Target, a DUF5678 domain-containing protein from a Planctomycetota bacterium (possibly a single domain of it): MISAEFRANRQNFPEAELEKYRGHWVAFRADGRSIIAHAATIEDLQQRLAEQSHKPDEVVVERVLDEDSCLGAEEL

Starting binder, a nanobody (VHH) of 118 residues: QVKLEESGGGLVQAGGSLRLSCAASGSISDNTYMGWFRQAPGKEREFVADIRVYTGYTYYADSVKGRFTIYRDNYKNTVYLQMNSLKPEDTAVYYCNAYITTTGQEYWGQGTQVTVSS

Structure prediction before any mutation:
Amino acid sequence: MISAEFRANRQNFPEAELEKYRGHWVAFRADGRSIIAHAATIEDLQQRLAEQSHKPDEVVVERVLDEDSCLGAEEL
Amino acid sequence: QVKLEESGGGLVQAGGSLRLSCAASGSISDNTYMGWFRQAPGKEREFVADIRVYTGYTYYADSVKGRFTIYRDNYKNTVYLQMNSLKPEDTAVYYCNAYITTTGQEYWGQGTQVTVSS
Repeated sequence: MISAEFRANRQNFPEAELEKYRGHWVAFRADGRSIIAHAATIEDLQQRLAEQSHKPDEVVVERVLDEDSCLGAEEL
Repeated sequence: QVKLEESGGGLVQAGGSLRLSCAASGSISDNTYMGWFRQAPGKEREFVADIRVYTGYTYYADSVKGRFTIYRDNYKNTVYLQMNSLKPEDTAVYYCNAYITTTGQEYWGQGTQVTVSS
């Protein structure tokens, strides 16, 4: 499900755009080029995706972290 | 460091079943996908299945849909691949993989051999 295209685009995704959603869940397009939905909880995000007729395998969901640093090698 | 350890591989007759396990050492992020790839001799590594650890959403390659099931045990940081109705074409080394979307970090296990005899 996680394509090479998603991986490249996600790594180059603007931090300023992600900062708008700190502490929230976002759904990326499968290619990683844009955020197509967001919500405060995963349940709300899932509901919004269903209302837009998006299947779970058509998006990549991510929780936008509240803190700066990624925990990297210590985190899966 | 995160380490992934596969187990459960072996020799099985066509039509049989095996369950692979992948145990992760370390903390699992909410933003982790875990899954399986396989590589047969002389072929490129190919995707088999993955699971979004936090939500439990799954995705399968077409060649394994309906025969393989991926699922997790959050208490043990372990992901399983139940392989049913095995075919000789499923013979490969199966690798566990973890991908963290926020960092782009990717981890691989050492692989476990699955051999399906006719």

Residues are numbered sequentially along each chain, with no antibody numbering scheme. All structures and binding effects here are computed and would need testing by experiment.

The site combines the target's N-terminus, helices and strands. In CDR1, the binder's N31 lies against the target's E62 and R63, and the binder's Y33 against I2 and V60. CDR2 spans the target's M1, W25, I42, Q46, P56, D57 and V61. CDR3 meets the target's I2, F6, R7 and E62, with a salt bridge from the binder's E106 to R7. Each trial changes the parent sequence, meaning the best design so far.

Trial 1. When Y33D is applied, contact with the target should weaken sharply. The binder's Y33 rests on the target's I2 and V60, and with aspartate there the complex cannot be modelled reliably. A short, charged side chain is probably a poor cover for this hydrophobic patch.

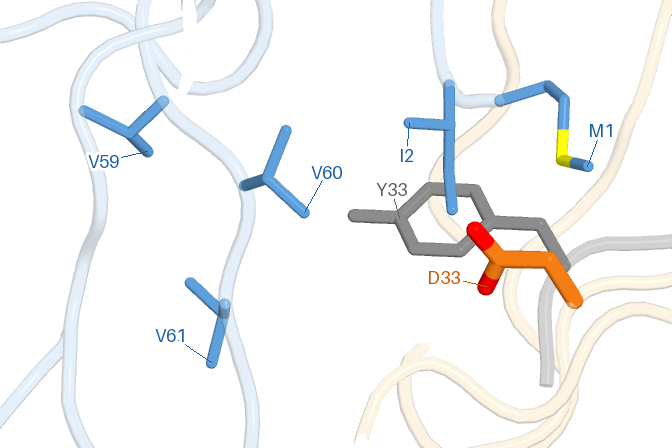
Y33D near the target's I2, V60 and V61, with the old side chain gray, the new one orange and target residues blue. The close-ups each come from a single predicted structure, whose polar contacts are dashed; the description keeps to bonds found in a majority of the models.

Trial 2. As far as binding the target goes, I100T+T102S is predicted to be beneficial. In CDR3, I100 has no consistent contact, whereas T100 reaches the target's L76. S102 keeps the contact with the target's E62 and adds a hydrogen bond to E75, and the binder's T101 now meets the target's F6. Smaller side chains may let the loop settle closer, though neither change is tested alone. Both enter the parent sequence.

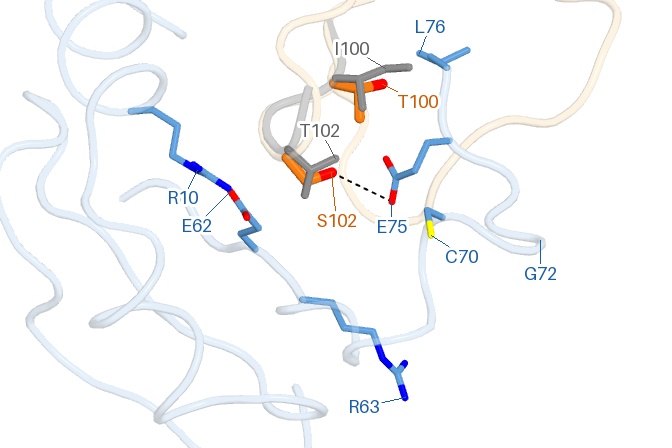
I100T and T102S with the target's E62, E75 and L76.

Trial 3. The complex formed with R52Y+S102L is likely far looser than with the parent sequence. The binder's R52 lies against the target's V61, and its S102 sits by E62 and E75. The variant has no dependable placement. Leucine gives up a hydroxyl beside acidic residues and tyrosine puts a rigid ring in CDR2, so either could be responsible.

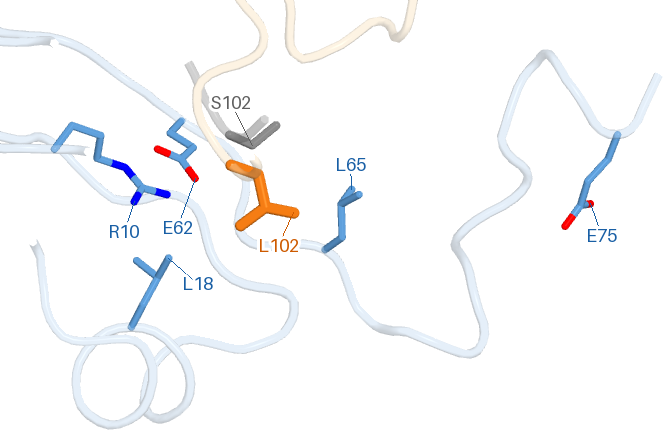
S102L with the target's R10, E62 and E75.

Trial 4. Y59K+T101W on the target: probable impairment. Y59 in CDR2 covers the target's M1 and D57, while lysine only grazes M1. W101 in CDR3 keeps the contacts with the target's F6 and E62 and adds I2, V60 and Q11. However, the binder shifts, parting its Y33, T55 and Y57 from contacts with the target's V60, I42 and Q46, respectively. The new contacts apparently do not repay these losses.

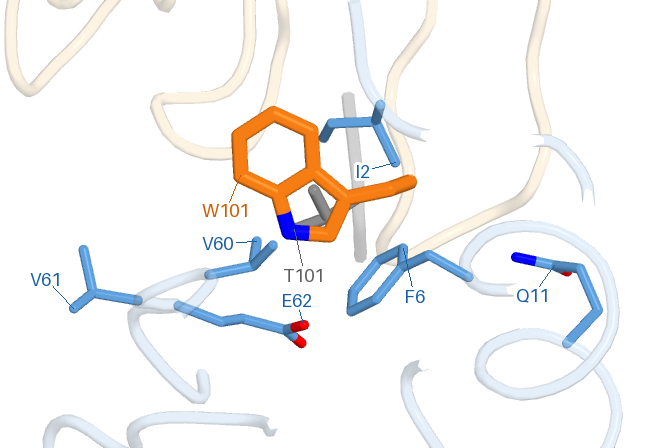
T101W among the target's I2, F6, Q11, V60 and E62.

Trial 5. The Y57F variant is expected to bind the target about as well as the parent sequence. This CDR2 ring still lies on the target's Q46 and P56 and loses only its hydrogen bond to Q46, which suggests that the hydroxyl adds little. The parent sequence keeps Y57.

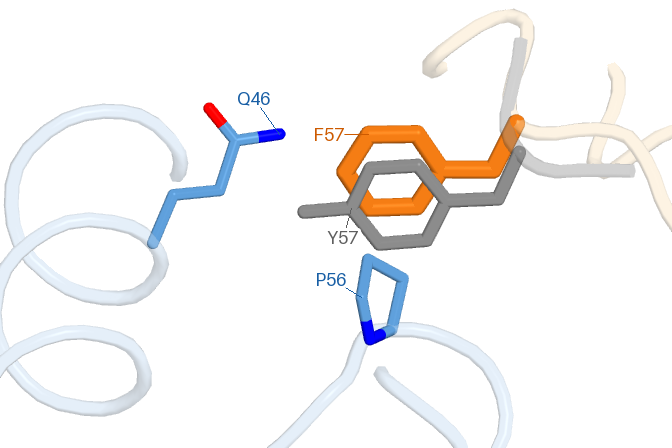
Y57F with the target's Q46 and P56.

Trial 6. According to the prediction, N31E+Y57F makes the binder much worse at holding the target. No trustworthy complex emerges. Since Y57F alone is neutral, suspicion falls on N31E. The binder's asparagine lies against the target's E62 and hydrogen-bonds to the backbone of R63. Glutamate has no side-chain hydrogen to donate and would bring a negative charge next to E62.

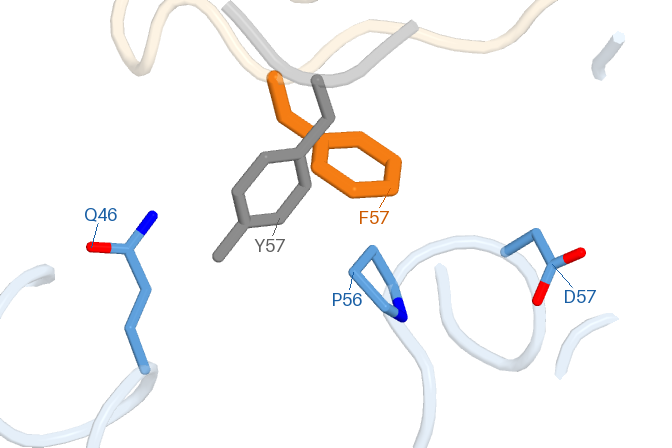
Y57F with the target's Q46, P56 and D57.

Trial 7. With N31F+R52P applied, the hold on the target should weaken. Neither new residue keeps a lasting contact, so the binder loses these links to the target's V61, E62 and R63. It also shifts, giving up contacts with the target's M1, I42 and Q46 while gaining a hydrogen bond to Q11. Both changes remove hydrogen-bond donors facing the same strand, and their effects cannot be separated.

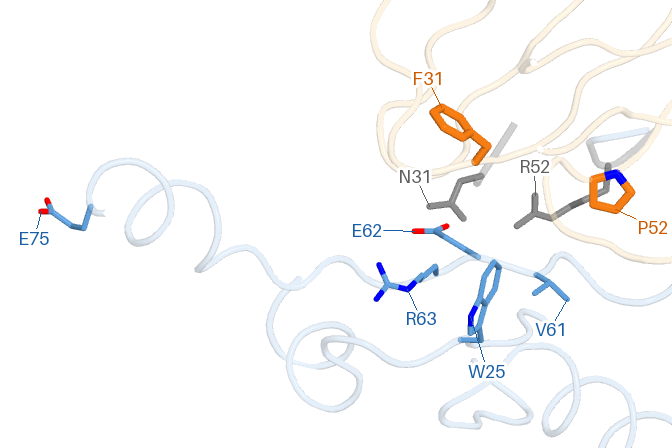
N31F and R52P with the target's W25, V61, E62 and R63.

Trial 8. For binding the target, T32S is computed to be beneficial. Removing this CDR1 methyl group ends the residue's contact with the target's L76, and the binder's Y57 loses its hydrogen bond to the target's Q46. The contacts do not explain the gain. S32 joins the parent sequence.

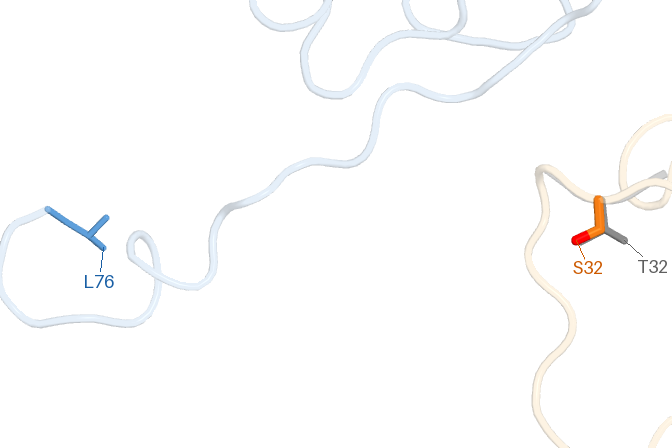
T32S with the target's L76.

Trial 9. The binder bearing N31S+T101A likely forms a much looser complex than the parent sequence does. Its position on the target becomes uncertain. Serine may be too short to reproduce the bond from the binder's N31 to the target's R63 backbone. Alanine lacks the hydroxyl that T101 offers the target's E62 and has less surface for F6. Either loss could matter.

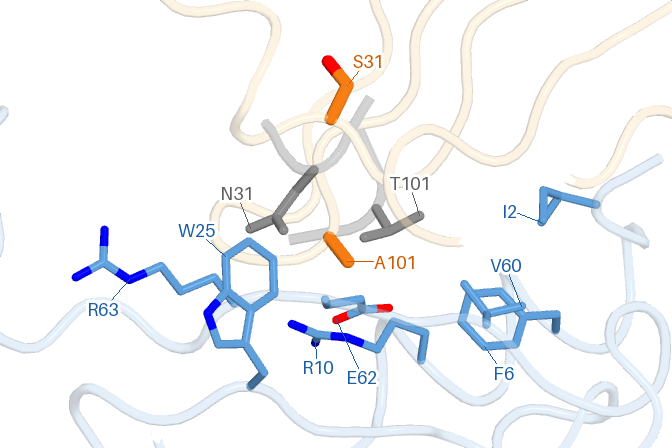
N31S and T101A with the target's F6, E62 and R63.

Trial 10. S102W on the target: probable severe impairment. The binder's S102 sits against the target's E62, and with tryptophan the model finds no convincing way to dock. This single change suggests that the CDR3 position has little room for bulk, which also fits the result with leucine in trial 3.

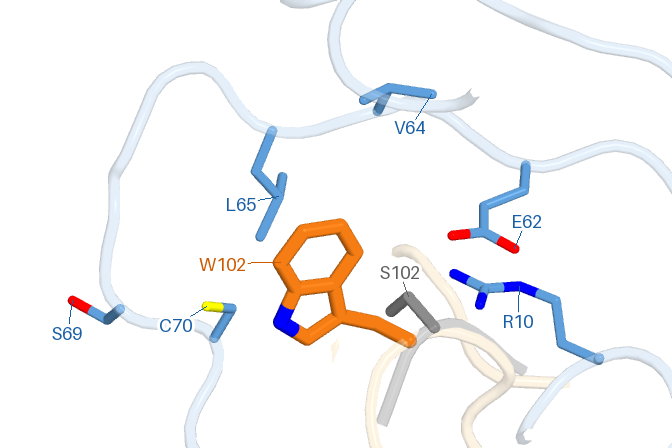
S102W with the target's R10, E62, V64 and L65.

Trial 11. The Y33F+Y99F variant is predicted to bind the target far worse. The binder's Y33 covers the target's I2 and V60, and its Y99 covers I2 and R7. Both rings remain, yet the complex can no longer be placed with confidence. At least one hydroxyl seems to matter, although the parent sequence's contacts do not show why.

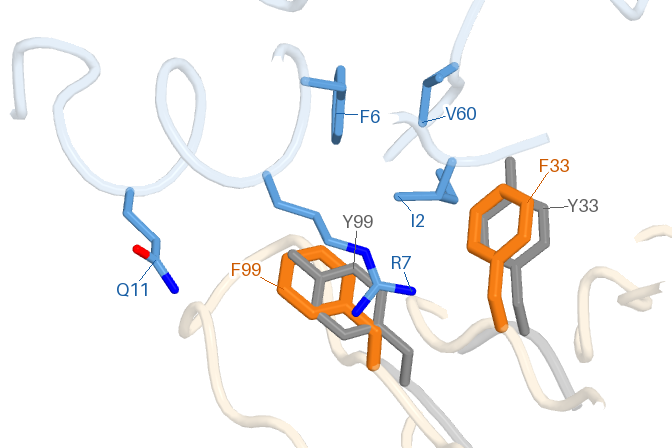
Y33F and Y99F with the target's I2, F6, R7, Q11 and V60.

Trial 12. By the prediction, R52Q+Q105E makes the binder better at holding the target. In the parent sequence, R52 hydrogen-bonds to the backbone of the target's V61. Q52 simply rests against V61, and as the binder shifts, its Y33 takes up a bond to that backbone. The binder's T55 gains the target's W25 and its Y57 regains the bond to Q46, while its Y54 leaves I42. Position 105 in CDR3 has no stable contact before or after. The rearrangement may explain the gain, but neither change is isolated. Both are carried forward.

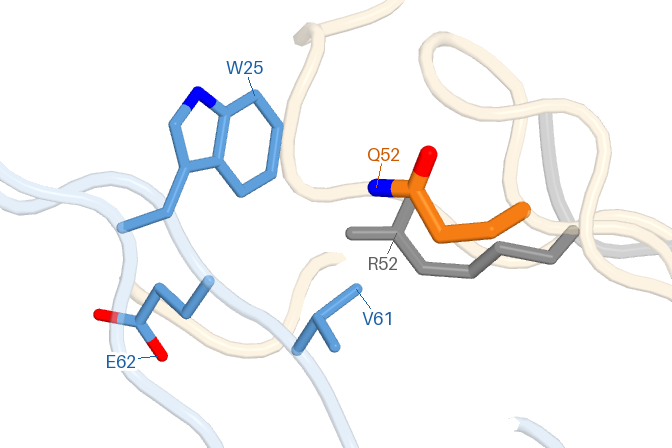
R52Q with the target's W25, V61 and E62.

Trial 13. Once Y54K+Y99W is applied, contact with the target should weaken. K54 in CDR2 stays on the target's W25 and also reaches I42. W99 keeps the target's I2 and R7 and adds F6, but loses the tyrosine's hydrogen bond to Q11. The binder's T101 leaves F6, and its D50 and Y57 lose their bonds to the target's M1 and Q46. The larger ring may disturb the fit, though the lysine could also contribute.

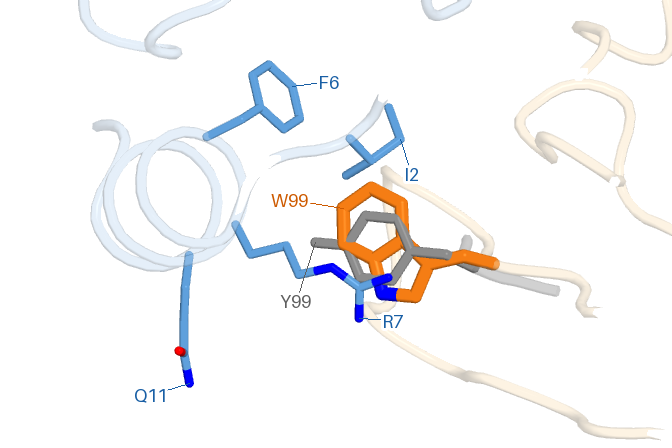
Y99W with the target's I2, F6, R7 and Q11.

Trial 14. Where binding is concerned, Q52N+S102T is expected to be detrimental. The binder's N52, one methylene shorter than glutamine, hardly reaches the target's V61. T102 meets the target's E62 as serine does. The lost reach is the visible difference, but S102T also undoes part of trial 2 and may share the cost.

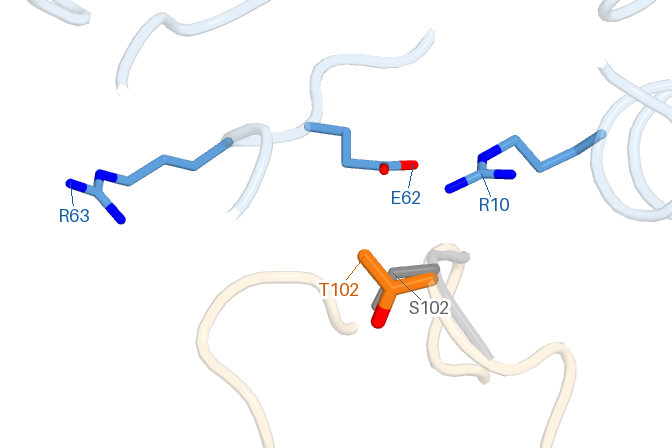
S102T with the target's R10, E62 and R63.

Trial 15. The complex with Y33W+Y59M is likely looser than with the parent sequence. The binder's W33 keeps the target's I2 but loses V60 and the bond to the V61 backbone. M59 keeps the target's M1 but not D57. The binder's Q52 and Y57 also come away from the target's V61 and P56, respectively. Each replacement appears to do only part of its tyrosine's job.

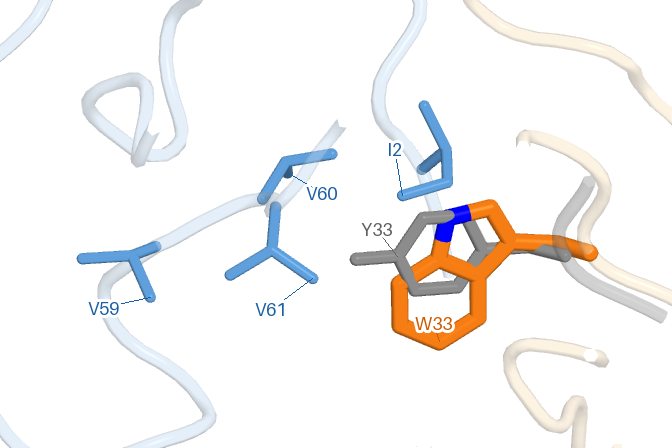
Y33W with the target's I2, V59, V60 and V61.

Trial 16. Q52N+Y99W on the target: a large impairment is probable. The binder shifts, its N52 trading the target's V61 for a faint touch of E62. W99 leaves the target's I2 and lies along R7, R10 and Q11 without the hydrogen bond. The binder's N31 and Y33 find new contacts but lose their bonds to the target's R63 and V61 backbones, suggesting that the binder has slipped out of alignment with this strand.

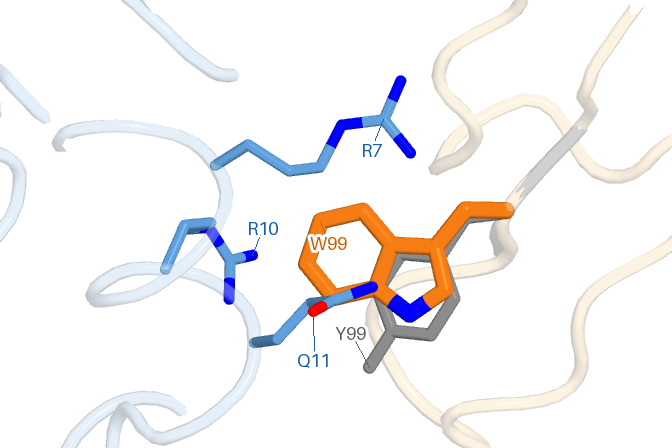
Y99W with the target's R7, R10 and Q11, the old binder laid onto the new pose.

Trial 17. The N31G variant is modelled as binding the target much worse. Without a side chain, this CDR1 residue only brushes the target's E62 and loses the hydrogen bond to the R63 backbone. The change stands alone, and together with the earlier variants at this position it points to the asparagine amide as an anchor.

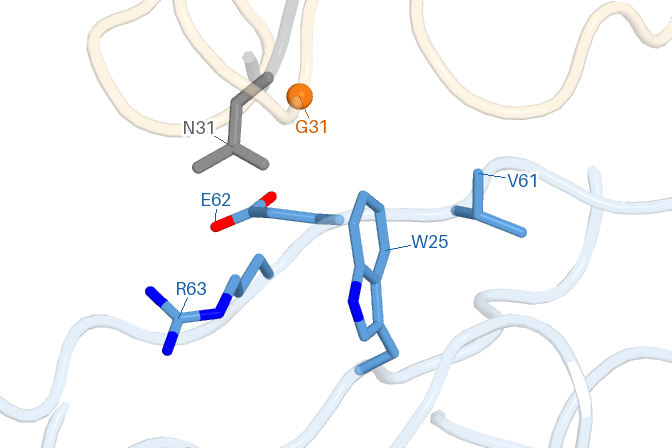
N31G with the target's W25, V61, E62 and R63.

Trial 18. According to the prediction, S32T leaves the binder no better or worse at holding the target. Neither residue keeps steady contact with the target. The advantage of serine in trial 8 may therefore depend on the surrounding sequence, which has since changed. The parent sequence retains S32.

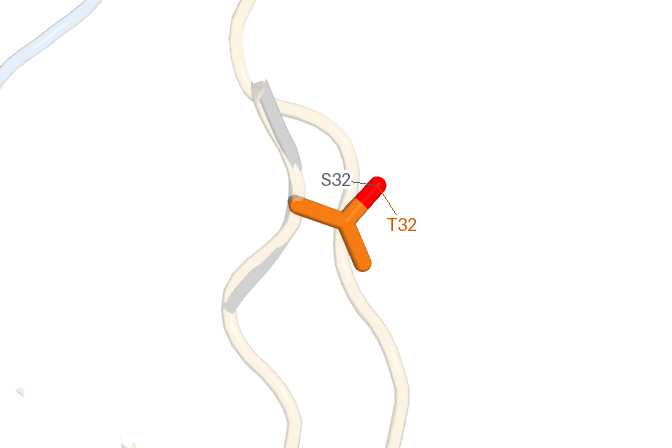
S32T, with no target residue close enough to be drawn.

The best design overall comes from trial 12 and carries T32S+R52Q+I100T+T102S+Q105E. It has a confidently modelled interface and is predicted to bind far better than the start.

Final sequence: QVKLEESGGGLVQAGGSLRLSCAASGSISDNSYMGWFRQAPGKEREFVADIQVYTGYTYYADSVKGRFTIYRDNYKNTVYLQMNSLKPEDTAVYYCNAYTTSTGEEYWGQGTQVTVSS

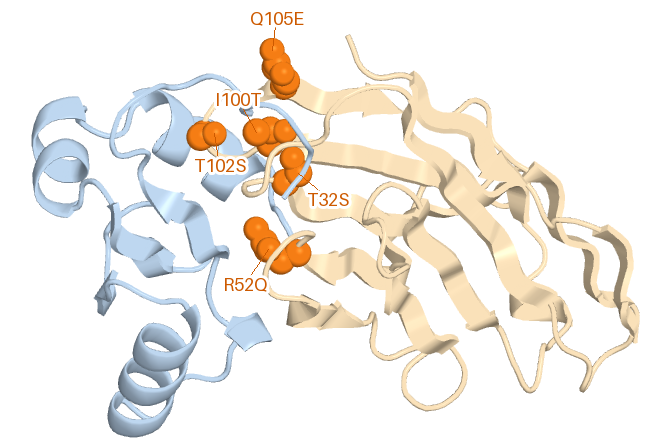
The whole final complex, with the target pale blue, the binder pale orange and side chains that differ from the start as orange spheres.

The predictions favor a binder that hydrogen-bonds to the target's strand at V61 to R63 while covering the hydrophobic surface nearby. Asparagine at binder position 31 has the clearest support. Tyrosine suits position 33, with its ring on the target's I2 and V60 and its hydroxyl bonded to the V61 backbone, and position 99, where it meets I2, R7 and Q11. Position 52 does well with glutamine, which is long enough to reach the target's V61. In CDR3, small hydroxyl-bearing residues at 101 and 102 suit the target's E62.

Around this core, the favored design keeps an aromatic ring at binder position 57, where the hydroxyl appears optional, and Y59 over the target's M1 and D57. Its Y54 and T55 cover the target's W25, its D50 bonds to the M1 backbone, and its E106 pairs with R7, although D50, T55 and E106 are never varied.

The predictions argue against replacing the binder's N31, putting a negative charge at 33 or adding bulk at 102. On evidence from paired changes only, they also disfavor asparagine at 52 and tryptophan at 33, 99 or 101, where a larger ring comes with lost contacts elsewhere in the interface.